The target is a 3-hydroxyacyl-ACP dehydratase from Bacteroidota, with the sequence: MTNAQPYIPQQPPFVMVDYLLECSEHSAVTQFSIRPENIFVQNGQLAEPGLIENIAQTAAAQAGFISHKAGLPPPVGFIASIDNLEIFALPAVEKTLTSTVEVTNRVFNVAIISGKVACGGQMLARCEMKIFLQPGE

The starting binder is a nanobody (VHH), with the sequence: QVQLQESGGGLVQPGGSLRLSCAASGTSVSRSLLGWYRQAPGKERELVASISFFGSKYYAESVEGRFTISRDNVKNTLYLQMNSLKPEDTAMYYCRDFYSKSWGQGTQVTVSS

Folding the sequences together gives this model.
């Protein structure tokens, strides 16, 4: 279990991942506890954009972890597209999310990922994303 | 599966130069994060240099200014140009693809008078 913040470009209050639980060259698993003051919380629940951002930041953490092992800064990522998005439920504050991304392909500076978010073993959302990567500062 | 094959090592005098090559298959050097590690006897492997697919480069402080990492996307090959070699550069040199966790078999560089 490793603090995720060194591996992502986001800073508080925009951070949507807490810990990097597992990371490989093609996948990552993160953990995030939903705090009441989170910018995506509405009516005691994390809204849909918060789930999407959690997946995106999990992908960013994967890329940043690998770059760090190579002595390089984390890349900056932009969501180019979101495909096949399914949201099954919204989680309440105080719940803890476990999110998984798998990098299915890399074409130049575009990473293609498959992501999912779960809480207590129940899937909350899944999608594919194309993420445009740029060099970090 | 990714395969990496290093070559270009050898015996060289202090102050000399060598160019290491790492031929890759099963992956593309244009889409990968690549690096060179070295391991001296009784020491842990240490990262010497790396190159991202953006072309950003890292060098360990001990080799900066003397070593140059590069790649040839057409030949699918990673290079390490080593100039002004010192006895402390003596080690087995390995190339690595960070995205596949793959290592090569290594090539020995020996710097001695």

The site on the target has two main parts. One is a helix bearing Ile66, Lys69 and Ala70, followed by a loop through Gly71 and Leu72. The other consists of strands and loops spanning Arg106 to Val110 and Leu133 to Pro135. Residues are numbered sequentially along each chain, not by an antibody scheme.

All structures and binding effects described here are computed, not measured. Each variant is made from the incumbent, the best binder so far, and compared with it.

## Variant 1: positions 52 and 98

The binder's Ser52 is changed to Thr and Phe98 to Asp. Ser52, in CDR2, only grazes target Leu72, while Phe98, in CDR3, rests on target Lys69 and Ala70. Predicted affinity falls sharply, and the starting design remains the incumbent. No reliable bound arrangement emerges. Placing a carboxylate where a ring covers the helix is plausibly costly, but either mutation could be responsible.

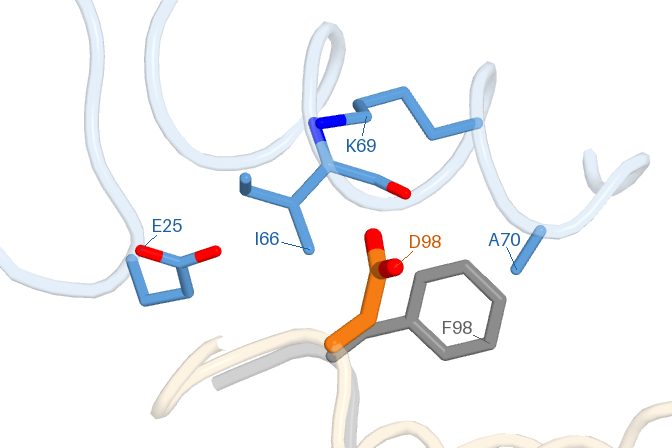
Phe98 to Asp, overlaid on the earlier pose, with the old side chain gray, the new one orange, and target Glu25, Ile66, Lys69 and Ala70 blue. Each close-up shows one of several predicted models, with close polar atoms joined by dashes; the discussion ignores those that don't recur across predictions.

## Variant 2: position 54

Phe54 to Leu alters a CDR2 residue that lies against target Leu133, Gln134 and Pro135. The mutation is predicted to strengthen binding and is carried forward. Leucine keeps those contacts and adds target Asn109. Nearby, binder Phe53 now meets target Leu133, and binder Ser56 meets target Leu72. The branched side chain may let the loop settle more closely while still covering a largely nonpolar patch.

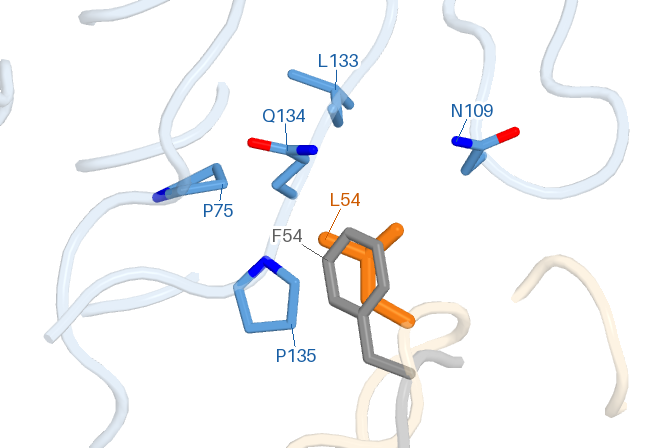
Phe54 to Leu beside target Pro75, Asn109, Leu133, Gln134 and Pro135.

## Variant 3: position 31

Arg31 to Leu replaces a CDR1 residue in only light contact with target Asn105 and Arg106. This variant comes out behind in the prediction and is set aside. The leucine lies against target Phe108, a reasonable nonpolar pairing, so the contacts do not explain the decline.

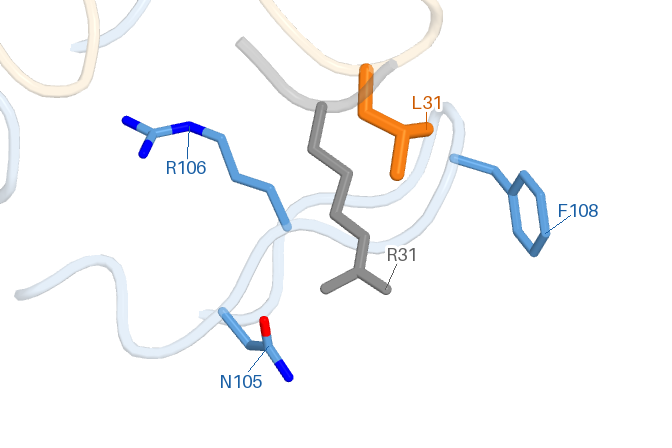
Arg31 to Leu near target Asn105, Arg106 and Phe108.

## Variant 4: positions 31 and 56

Arg31 to Leu is now paired with Ser56 to Asn. The arginine skims target Asn105 and Arg106, and the CDR2 serine sits against target Leu72. The pair is predicted to bind much worse, leaving the incumbent in place. The binder cannot be positioned with confidence. Since Leu31 alone costs less, Asn56 probably adds to the harm, perhaps because its larger polar group suits the target leucine poorly.

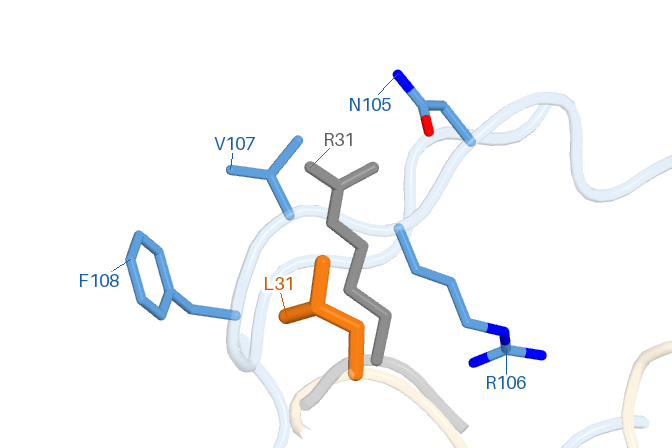
Arg31 to Leu with target Asn105, Arg106, Val107 and Phe108.

## Variant 5: positions 56 and 99

The mutations are Ser56 to Ile and Tyr99 to Val. Ser56 contacts target Leu72. Tyr99, in CDR3, lies against target Ile66 and Arg106 and makes a backbone hydrogen bond to target His26. Together the changes are expected to hurt, and neither is kept. The binder adopts a different pose, with Ile56 on target Ile79 and Val99 on target Phe14. Losing the broad tyrosine ring may loosen the original arrangement, although the two effects cannot be separated.

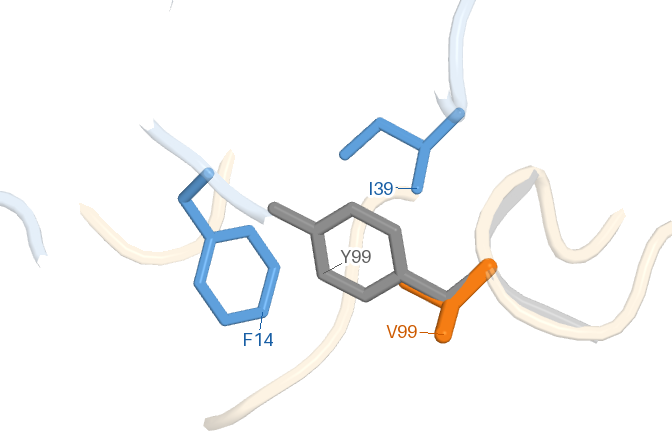
Tyr99 to Val near target Phe14 and Ile39, with the earlier binder overlaid on the variant's pose.

## Variant 6: position 98

Phe98 to Lys exchanges the ring lying on target Lys69 and Ala70 for a flexible, positively charged chain. Predicted affinity drops steeply, so phenylalanine stays. There is no dependable model of the new contacts. Repulsion from target Lys69 is possible, but the aspartate-containing variant also fares badly, making lost ring packing the simpler explanation.

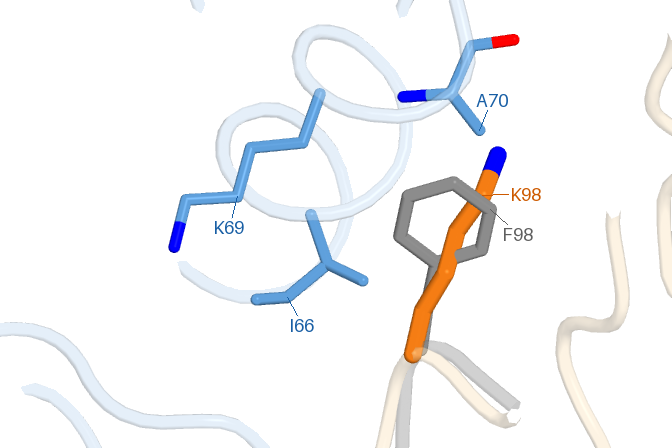
Phe98 to Lys, overlaid on the earlier pose, with target Ile66, Lys69 and Ala70.

## Variant 7: positions 31 and 33

Arg31 to Leu is combined with Leu33 to Ile, both in CDR1. Arg31 brushes target Asn105 and Arg106, and Leu33 touches target Ile66 and Ala70. The variant comes out ahead in the prediction, and both mutations join Leu54 in the incumbent.

Leu31 now makes a backbone hydrogen bond to target Arg106, while Ile33 retains only target Ile66. Binder Phe53 trades target Phe108 and Asn109 for Arg106, and binder Ser56 eases away from target Leu72. Ile33 is the sole difference from variant 3, so it helps when Leu31 is present, possibly by reseating CDR1. Its effect without Leu31 is unknown.

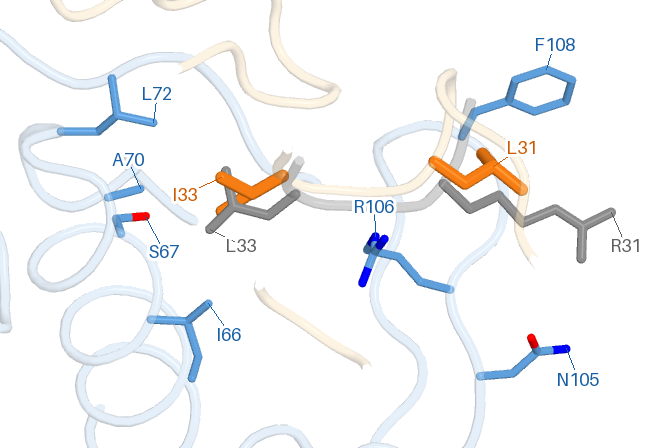
Leu33 to Ile and Arg31 to Leu among target residues including Ile66, Ala70, Arg106 and Phe108.

## Variant 8: positions 54 and 56

Leu54 to Asn accompanies Ser56 to Lys. Leu54 covers target Asn109, Leu133, Gln134 and Pro135, whereas Ser56 just reaches target Leu72 and Pro135. The combination is predicted to weaken binding and is dropped. Asn54 keeps only target Pro135, and Lys56 meets target Pro73. Target Arg106 loses its hydrogen bond with binder Leu31 and its contact with binder Phe53. A polar amide probably covers the patch less well than leucine, though the lysine may share the blame.

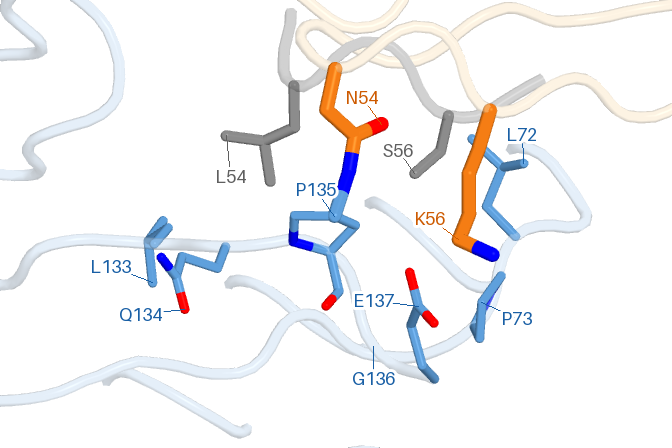
Leu54 to Asn and Ser56 to Lys near target Leu72, Pro73 and Leu133 through Glu137.

## Variant 9: position 54

Leu54 to Trp enlarges the side chain facing target Asn109, Leu133, Gln134 and Pro135. Predicted affinity rises, making this the incumbent. Tryptophan gives up target Asn109, keeps the rest and reaches target Pro75. Binder Leu31 gains packing against target Arg106 and Val107, and binder Phe53 regains target Phe108. Aromatic faces pair well with proline rings, and the indole seems able to span both prolines. Because phenylalanine trails leucine here, shape and reach probably matter more than aromaticity alone.

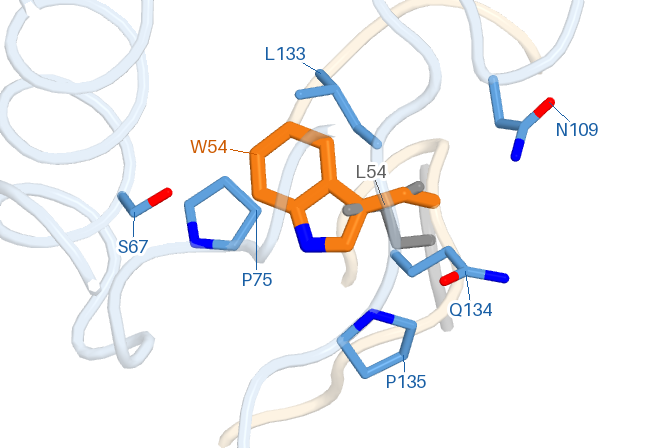
Leu54 to Trp with target Ser67, Pro75, Asn109 and Leu133 through Pro135.

## Variant 10: positions 54 and 99

Trp54 to Leu is made together with Tyr99 to Phe. The tryptophan touches target Pro75 and Leu133 through Pro135, and the tyrosine touches target Glu25, Ile66 and Arg106. This variant is predicted to bind far worse, and the incumbent stands.

Leu54 swaps target Pro75 for Asn109, and Phe99 loses target Glu25. Binder Leu31 loses its hydrogen bond, and binder Phe53 leaves target Arg106 and Phe108. The fall exceeds the earlier gain from tryptophan, suggesting that the tyrosine hydroxyl also contributes.

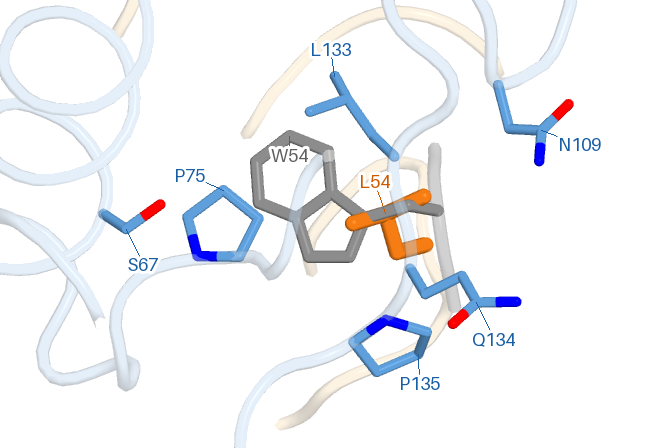
Trp54 to Leu with target Ser67, Pro75, Asn109 and Leu133 through Pro135.

## Variant 11: position 58

Tyr58 to Phe removes the hydroxyl from a CDR2 ring resting on target Gly71 and Leu72. Predicted binding is essentially unchanged, and the incumbent keeps tyrosine. Phenylalanine makes the same contacts, while binder Tyr99 picks up target His26 and binder Phe53 loses target Phe108. The ring appears to do the work at this position.

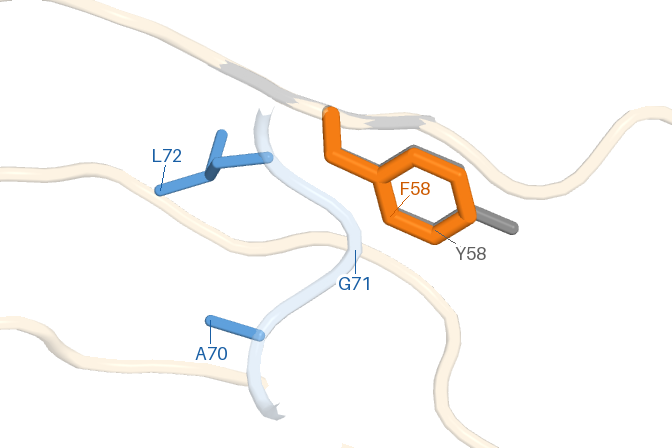
Tyr58 to Phe beside target Ala70, Gly71 and Leu72.

## Variant 12: position 52

Ser52 to Val puts a branched, nonpolar side chain where serine scarcely meets target Leu72. The mutation is expected to hurt greatly and is not retained. No convincing complex is found. Branching may crowd CDR2, which would also fit the threonine in variant 1, or the loop may need serine's hydroxyl.

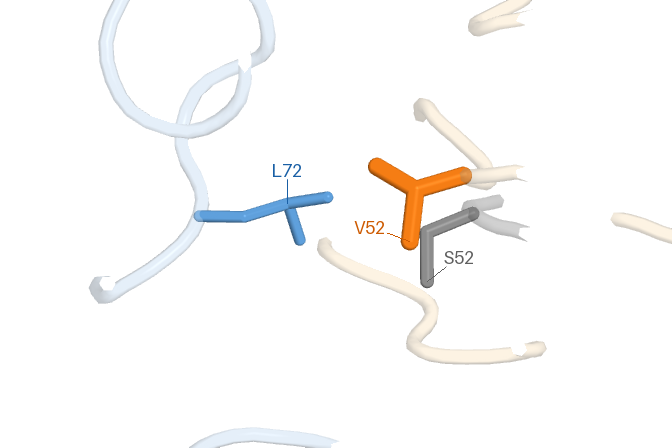
Ser52 to Val near target Leu72.

## Variant 13: position 30

Ser30 to Phe adds a ring at a CDR1 position on the fringe of target Phe108. The variant comes out far behind in the prediction, so serine remains. The new ring finds no stable partner on the target. Binder Leu31 loses its packing on target Arg106 and Val107, binder Ile33 leaves target Ile66, and binder Arg96 approaches the like-charged target Lys69. The added bulk seems to displace CDR1 while offering nothing in return.

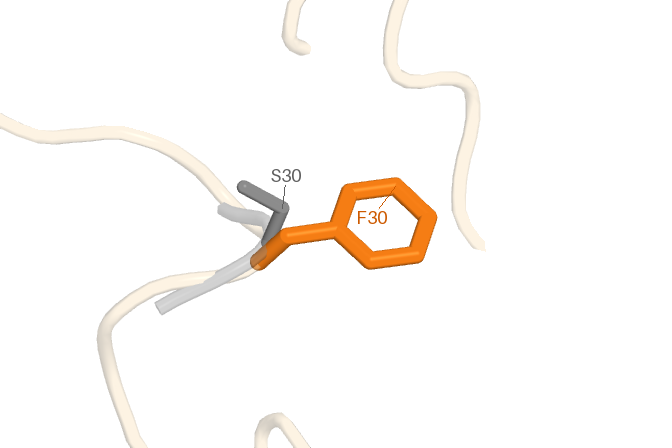
Ser30 to Phe, with the earlier binder overlaid on the variant's pose and no target residue near enough to draw.

## Variant 14: position 52

Ser52 to Gly removes the side chain that lightly touches target Leu72. Predicted affinity falls a long way, and the incumbent is unchanged. Glycine still grazes that leucine, and binder Trp54 gains target Ser67 and Leu72. However, binder Leu31 loses its hydrogen bond and its packing on target Arg106 and Val107. With both smaller and larger replacements disfavored, serine probably helps to hold the binding loops in shape.

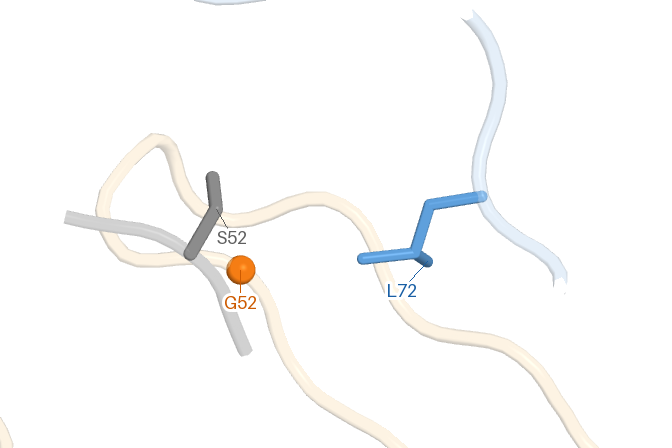
Ser52 to Gly near target Leu72.

## Variant 15: position 31

Leu31 to Trp enlarges a residue that contacts target Arg106, Val107 and Phe108 and forms a backbone hydrogen bond to that arginine. The change is predicted to weaken binding, and leucine is kept. Tryptophan preserves the hydrogen bond but none of the packing, and binder Phe98 loses target Ile66. The indole is probably too bulky to lie where leucine does.

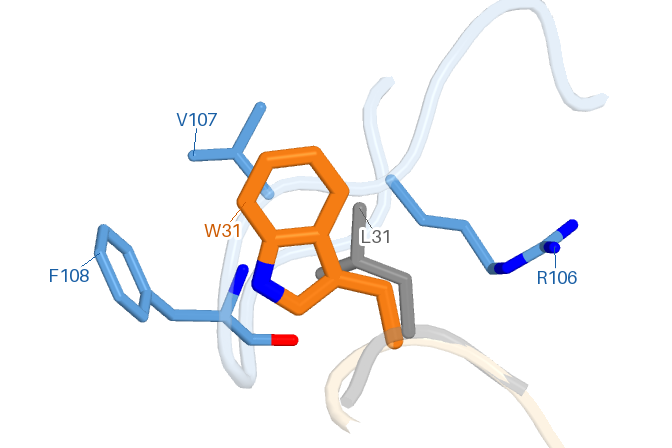
Leu31 to Trp beside target Arg106, Val107 and Phe108.

## Variant 16: positions 50 and 53

Ser50 to Asn and Phe53 to Met both alter CDR2. Ser50 sits against target Ala70 and hydrogen bonds to its backbone, while Phe53 contacts target Arg106, Phe108, Asn109 and Leu133. The pair is predicted to bind much worse and is discarded. The binder's placement becomes uncertain. Asparagine may be too long for the close hydrogen bond, and methionine lacks a flat face, but neither mutation is tested alone.

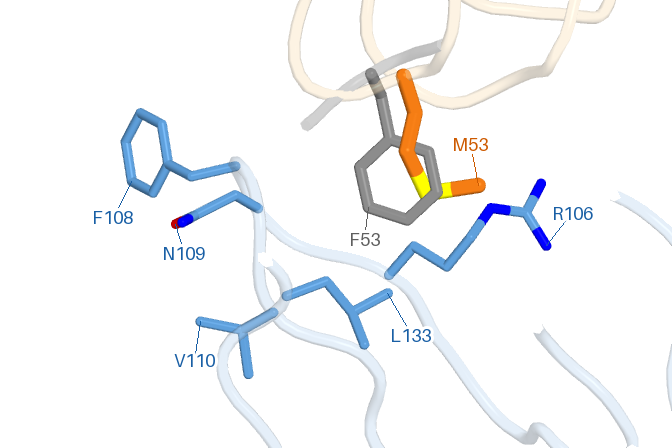
Phe53 to Met, overlaid on the earlier pose, with target Arg106, Phe108, Asn109, Val110 and Leu133.

## Variant 17: positions 50 and 98

Ser50 to Leu is paired with Phe98 to Ile. The serine hydrogen bonds to the backbone of target Ala70, and the phenylalanine covers target Ile66, Lys69 and Ala70. A large fall in predicted affinity follows, and the incumbent holds. No trustworthy pose results. Leucine's side chain cannot hydrogen bond, and isoleucine offers less surface than the ring, so either could loosen the hold on the helix.

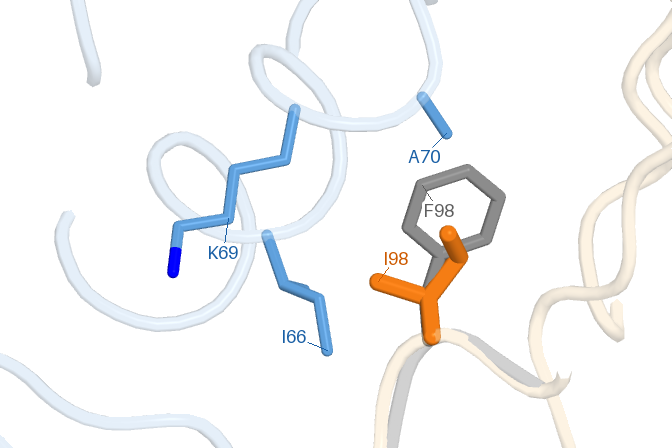
Phe98 to Ile, overlaid on the earlier pose, with target Ile66, Lys69 and Ala70.

## The resulting design

The best design is variant 9, which carries Arg31 to Leu, Leu33 to Ile and Phe54 to Trp. It is predicted to bind far better than the start, and its interface is modelled with confidence.

Its sequence is: QVQLQESGGGLVQPGGSLRLSCAASGTSVSLSILGWYRQAPGKERELVASISFWGSKYYAESVEGRFTISRDNVKNTLYLQMNSLKPEDTAMYYCRDFYSKSWGQGTQVTVSS

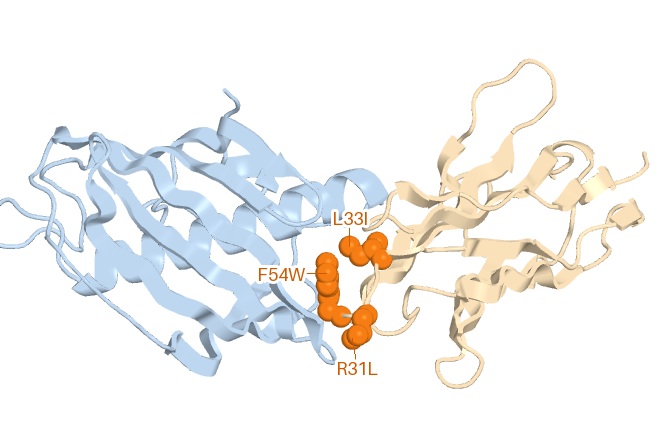
The whole final complex, with the target pale blue, the binder pale orange, and side chains that differ from the start as orange spheres.

## What this target wants from a binder

Along the target's strands and adjoining loops, the predictions favor closely fitted, largely nonpolar side chains. At binder position 54, tryptophan does best of those tried, reaching from target Pro75 to Pro135. Binder Phe53 covers the neighboring surface around target Phe108. Leucine at binder position 31 fits along target Arg106 through Phe108, but is favored only with isoleucine at position 33.

Around the target helix, the favored binder keeps Phe98 over Ile66, Lys69 and Ala70, with its small Ser50 hydrogen bonding to the Ala70 backbone and its framework Leu47 alongside. Binder Tyr99, probably helped by its hydroxyl, joins binder Lys101 against target Glu25. Either tyrosine or phenylalanine serves at binder position 58.

The predictions argue against bulky rings at binder positions 30 and 31, charge at 98, and replacing Ser52, even though that serine hardly touches the target. Changes at binder positions 50, 53, 56 and 99, and asparagine at 54, also look unfavorable, though the evidence for these comes only from paired mutations.